# Substitutions in a minibinder against dimethylmenaquinone methyltransferase

The target was dimethylmenaquinone methyltransferase.

Target sequence: MTFQECAEIKEILLAKREELANRLERIKDNLIGGHSADSQEQAQELENAEVMDALGNETRLELSHIAQALQKIKDDTYGICVTCDEKIPVARLKAYPFAERCIRCATAEETKSAR

Starting binder sequence: SEEERERAAARAAMERLREWMRTPVIAAARARMSPRTRRVYDRLASLGERGIPLPDRAQRLAERFLLKVMDEPVPPARLDELGRALAAV

Predicted complex (target, then binder):
């Protein structure tokens, strides 16, 4: 991987990290809002909080994947398939900077998950 | 010749660093640099504007430096190492 290719991927990762961090703050602000004493409003608030908790958990998971990718860039190990240990093509990494697997191993994982 | 290919590769590598240094992400990073880090950065930028290629070691140090400044401070030892390499050019 050339310097320019790595720098471009790092820029994408940093921009996404900022976007997701802002999203997480907005989700936290929704959860901190005041609670009504009305039982019907409390039931709706609980359902909304459950949705926001799920969105927050998804966002945190995505942030952890970004943190792992950035750490691999620091360690010069970025772009190695976690399944087969082969190098992931740069074109795949430019399109999917979070890719942990080469296309072959990623396809195999999708097949396992189908029915 | 081999020497001509190596010199051409070094010029191309420096031109790519120069192009990267002009991007908004690196321009924003410069504004956040300590005075010590900025002096090393500006030395590198001057060599790039003058079209002066770097030896392989200095080139690699400059690349690592530019990657790190995107989101991290640069340790003094790394600044000194790069600064010495650039001064030898």

All structures and effects on binding were computed rather than measured.

## Arg16 to Gln and Lys68 to Arg

This mutant was predicted to come out far ahead of the starting design and became the parent sequence. Arg16 had grazed target Gln4, and Gln16 also brushed target Phe3. In helix 4, Lys68 had grazed target Lys10, whereas Arg68 lay near the like-charged target Lys74. Binder Arg64 gained hydrogen bonds to the target backbone at Ile73 and Lys74, which may explain the improvement, although neither substitution was isolated.

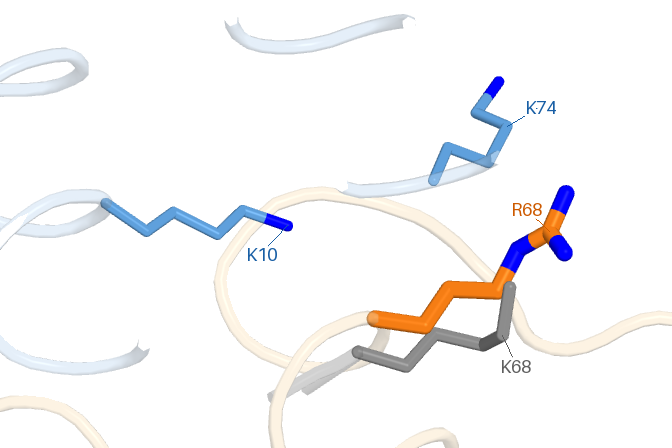
Lys68 to Arg, with the old side chain gray, the new one orange, and target Lys10 and Lys74 blue. Each close-up shows one of several predicted models, with close polar atoms joined by dashes; the text counts only contacts that most of the models share.

## Ala27 to Glu and Arg68 to Pro

Swapped into the parent sequence, these substitutions severely impaired predicted binding. Ala27, in helix 2, had made no persistent contact, and Arg68 had neighbored target Lys74. The mutant could not be placed reliably, possibly because proline, which lacks a backbone amide hydrogen, disrupted helix 4.

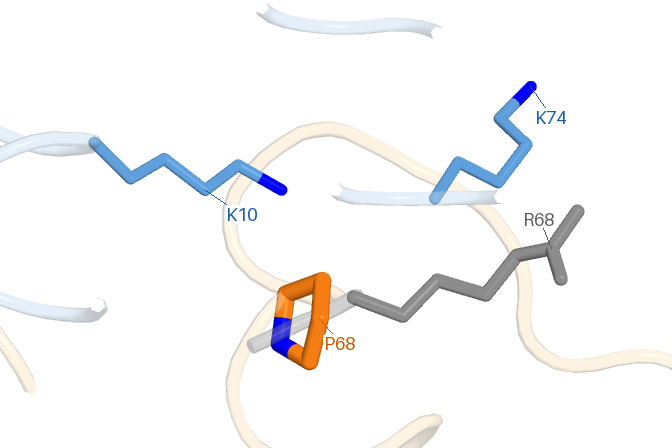
Arg68 to Pro, overlaid on the earlier pose, with target Lys10 and Lys74.

## Arg64 to Asn and Met70 to Pro

The modelled mutant behaved as a badly compromised binder, with no dependable bound structure. Arg64 had formed a salt bridge with target Asp76 alongside its hydrogen bonds, and Met70 had rested against target Lys10, Glu11 and Leu14. Short, neutral asparagine cannot form that bridge, and proline probably sacrificed both packing and helical geometry.

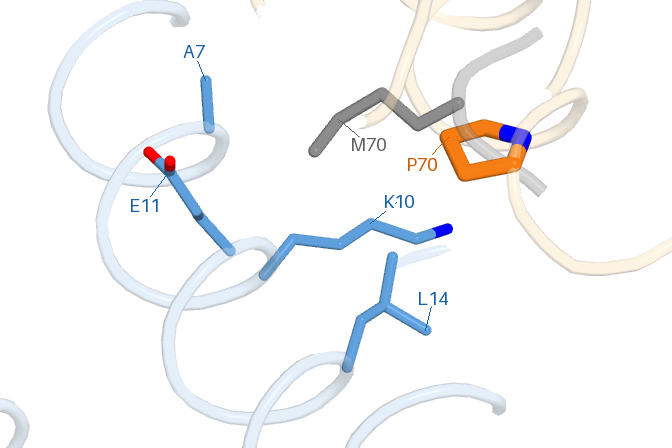
Met70 to Pro, with target Ala7, Lys10, Glu11 and Leu14.

## Ala12 to Glu, Ile26 to Met and Ala28 to Arg

If tested, this mutant would be expected to outperform the parent sequence, and all three substitutions were carried forward. These positions in helices 1 and 2 had no lasting target contact before or after, so the contacts did not explain the gain.

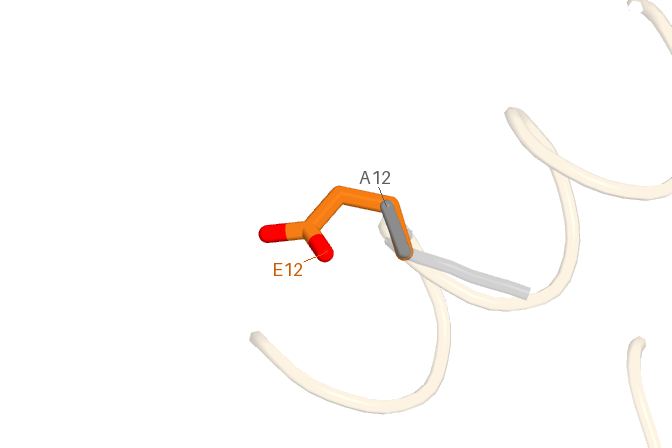
Ala12 to Glu, with no target residue near enough to draw.

## Glu19 to Arg, Trp20 to Arg and Pro75 to Glu

Introducing these substitutions greatly weakened predicted binding. Trp20, in helix 1, had covered target Phe3, Ala7 and Glu11. Arg20 still met the first two and formed a salt bridge with the third, but may have been a poor replacement for the broad aromatic ring. Binder Arg68 no longer lay near target Lys74, and positions 19 and 75 remained outside the interface.

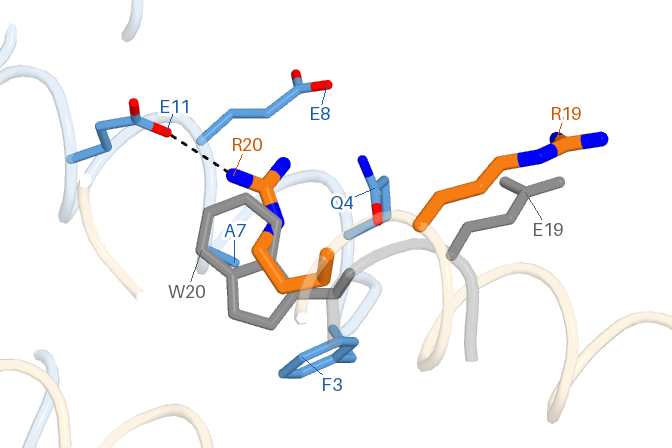
Trp20 to Arg and Glu19 to Arg, with target Phe3, Ala7 and Glu11.

## Leu17 to Ser and Arg64 to His

This mutant was computed to be a much poorer binder, and its placement was uncertain. Leu17 had touched target Phe3, while Arg64 had engaged target Asp76 and the Lys74 backbone. Serine presumably offered too little nonpolar surface, and histidine too little reach and charge.

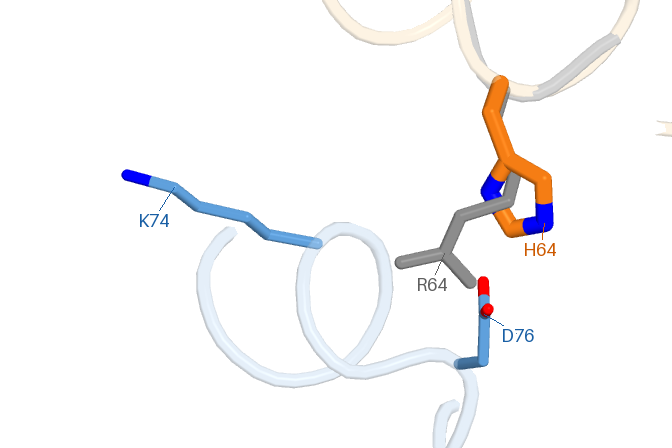
Arg64 to His, with target Lys74 and Asp76.

## Leu67 to Trp, Arg68 to Tyr and Met70 to Ala

This combination was predicted to fall far behind the parent sequence and gave no reliable complex. Leu67 had nestled against target Phe3, Cys6 and Ala7, its backbone hydrogen-bonded to target Lys10. Bulky rings at positions 67 and 68 may have crowded the interface, while alanine probably lost methionine's reach to target Leu14.

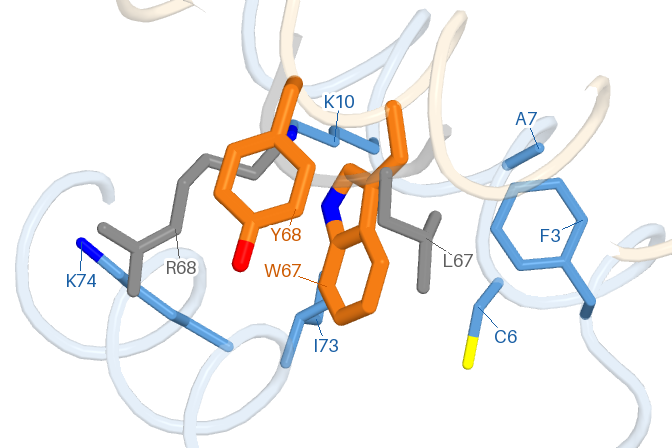
Leu67 to Trp and Arg68 to Tyr, with target Phe3, Cys6, Lys10 and Lys74.

## Val25 to Leu, Leu67 to Glu and Glu72 to Asp

In the parent background, these substitutions sharply reduced predicted binding and left the arrangement unresolved. Val25 had touched target Glu11, and loop residue Glu72 had formed a salt bridge with target Lys74. Placing a charge in Leu67's nonpolar surroundings was a plausible cause, though the two conservative substitutions could have contributed.

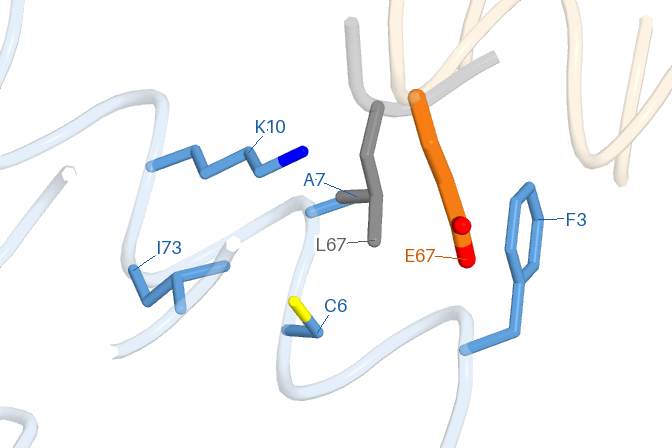
Leu67 to Glu, with target Phe3, Cys6 and Ala7.

## Trp20 to Arg and Pro55 to Asp

In the calculation, this mutant behaved as a compromised binder. Arg20 again traded tryptophan's packing against target Glu11 for a salt bridge, while loop position 55 made no steady contact in either form. This suggested that the charge pair did not repay the lost ring, although Asp55 could have acted indirectly.

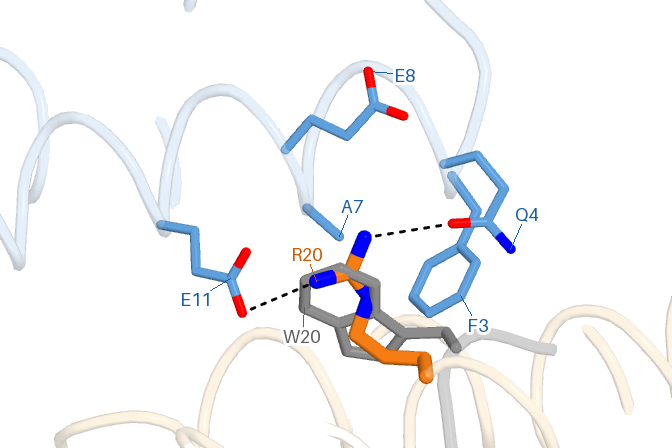
Trp20 to Arg, with target Phe3, Ala7 and Glu11.

## Leu67 to Phe and Asp71 to Gln

This mutant was expected to trail the parent sequence by a wide margin and had no trustworthy binding geometry. Loop residue Asp71 had formed a salt bridge with target Lys10 and leaned against target Leu14. Glutamine removed the charge, and phenylalanine may have fitted poorly beside target Phe3, Cys6 and Ala7.

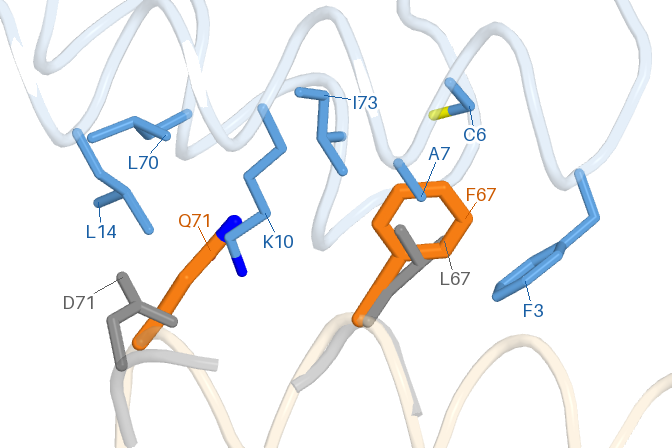
Leu67 to Phe and Asp71 to Gln, overlaid on the earlier pose, with target Phe3, Cys6, Lys10 and Leu14.

## Trp20 to Phe, Leu67 to Glu and Asp71 to Glu

Swapped in together, these substitutions severely impaired modelled binding, and no convincing complex emerged. A smaller ring at position 20 and a carboxylate at 67 probably weakened packing around target Phe3. Glu71 kept its charge, but its extra length may have misaligned the bridge to target Lys10.

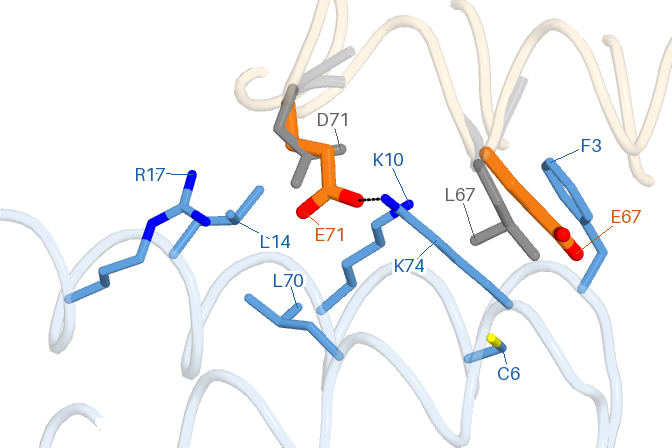
Leu67 to Glu and Asp71 to Glu, with target Phe3, Cys6, Lys10 and Leu14.

## Gln16 to Ile, Glu63 to Phe and Arg68 to Pro

This mutant was predicted to be a far weaker binder, with an ill-defined position on the target. Gln16 had only skimmed target Thr2, Phe3 and Gln4, whereas Glu63 had lain against target Phe3. Proline in helix 4 was again a likely, though not isolated, cause.

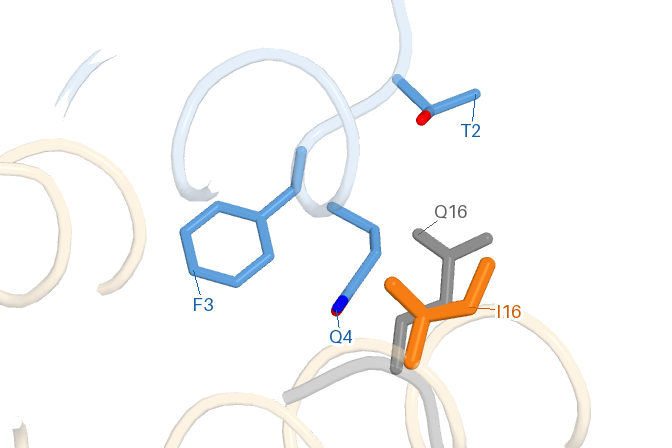
Gln16 to Ile, overlaid on the earlier pose, with target Thr2, Phe3 and Gln4.

## Trp20 to Tyr and Thr23 to Ser

If tested, this mutant would be expected to come out about level with the parent sequence, which was retained. Tyr20 preserved the packing against target Phe3, Ala7 and Glu11 and added a hydrogen bond to the last. Binder Arg68 settled against target Lys74, while loop position 23 stayed clear. Another aromatic ring thus appeared sufficient, but the added contacts brought no evident benefit.

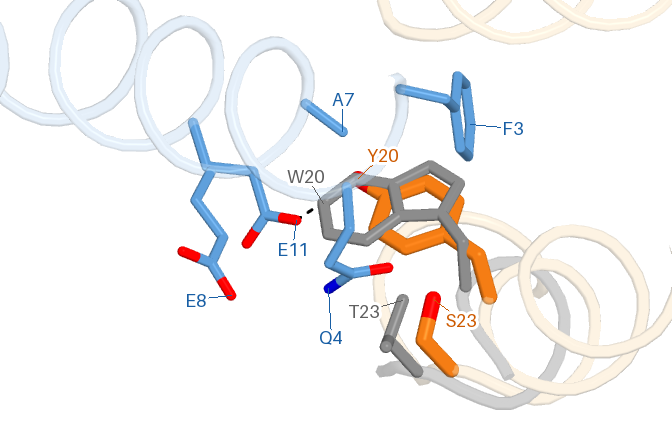
Trp20 to Tyr and Thr23 to Ser, with target Phe3, Ala7 and Glu11.

## Glu63 to Val and Glu72 to Asp

Placed in the parent sequence, this pair greatly diminished predicted binding and gave no dependable structure. Beta-branched valine may have unsettled helix 4 or lost Glu63's contact with target Phe3, and the shorter aspartate may have failed to reach target Lys74.

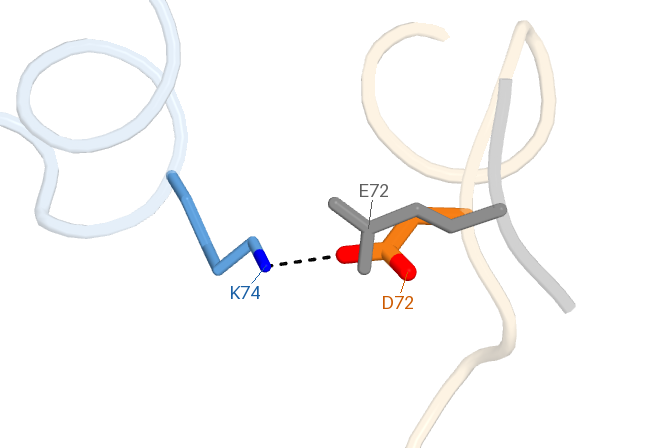
Glu72 to Asp, with target Lys74.

## Leu17 to Ile, Leu67 to Gly and Asp71 to Tyr

The modelled mutant behaved as a severely compromised binder and could not be positioned with confidence. Both leucines had contacted target Phe3. Isoleucine reshaped one side chain, glycine removed the other, and tyrosine eliminated the charge that had paired with target Lys10; any of these could have contributed.

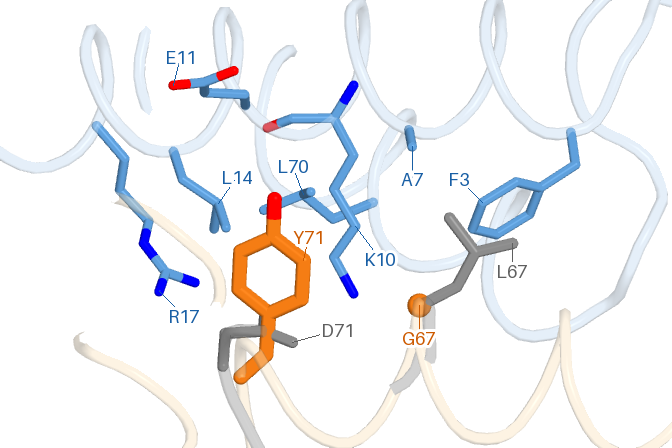
Asp71 to Tyr and Leu67 to Gly, overlaid on the earlier pose, with target Phe3, Ala7, Lys10 and Leu14.

## Val25 to Ala, Glu63 to Thr and Leu67 to Phe

This mutant was predicted to finish far behind the parent sequence, with its binding mode undetermined. The shorter residues probably reduced the packing that Val25 and Glu63 had supplied to target Glu11 and Phe3, respectively. Phenylalanine may again have been too bulky for Leu67's site.

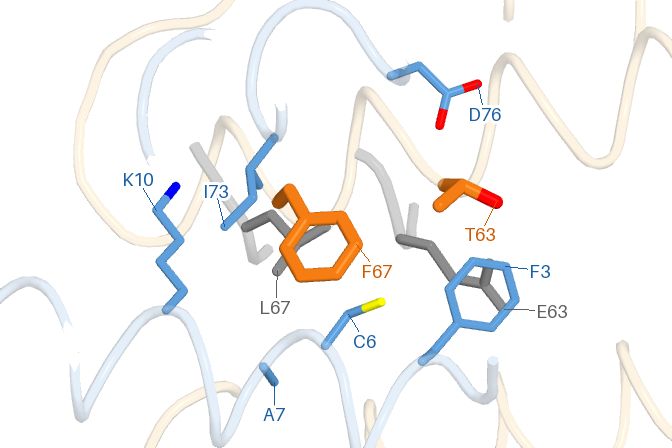
Leu67 to Phe and Glu63 to Thr, with target Phe3, Cys6 and Ala7.

## Trp20 to Arg, Pro55 to Asp and Arg64 to Asn

Together, these substitutions strongly impaired computed binding. Arg20 touched target Phe3 and Ala7, paired with target Glu11 and hydrogen-bonded to target Gln4. Asn64 lost arginine's links to target Lys74 and Asp76. The decline exceeded that with the first two substitutions alone, implying that Arg64 mattered in its own right.

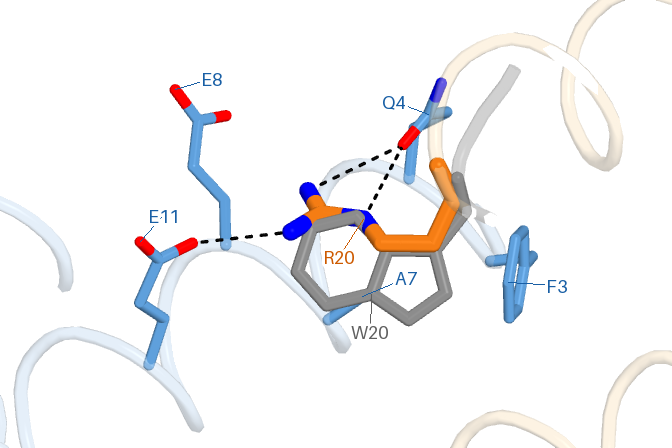
Trp20 to Arg, with target Phe3, Gln4, Ala7 and Glu11.

## Final design and target preferences

The best design combined Ala12 to Glu, Arg16 to Gln, Ile26 to Met, Ala28 to Arg and Lys68 to Arg. It was predicted to bind far better than the starting design, with a confidently modelled interface.

Final binder sequence: SEEERERAAAREAMEQLREWMRTPVMARARARMSPRTRRVYDRLASLGERGIPLPDRAQRLAERFLLRVMDEPVPPARLDELGRALAAV

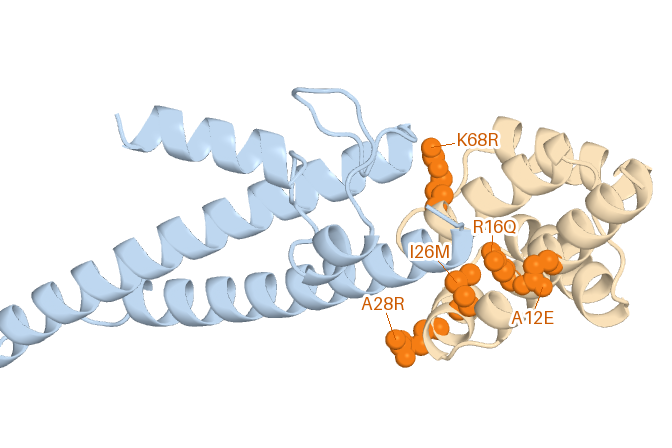
The final complex, with the target pale blue, the binder pale orange and the substituted side chains as orange spheres.

The predictions favored close packing around target Phe3, supplied by binder Leu17, Trp20, Glu63, Leu66 and Leu67. Position 20 appeared to need an aromatic ring, with tryptophan and tyrosine comparable, and position 67 a medium-sized aliphatic side chain. Binder Val25 extended the packing to target Glu11, and binder Met70 to target Lys10, Glu11 and Leu14.

Around this patch, the favored designs kept complementary charges: binder Arg64 with target Asp76, binder Asp71 with target Lys10, and binder Glu72 with target Lys74. The predictions disfavored mutants carrying proline in helix 4, arginine at position 20, an acidic, aromatic or glycine residue at 67, or replacements at the salt-bridging positions. Because substitutions always came in groups, these preferences remained inferences, with the most direct support for Arg64.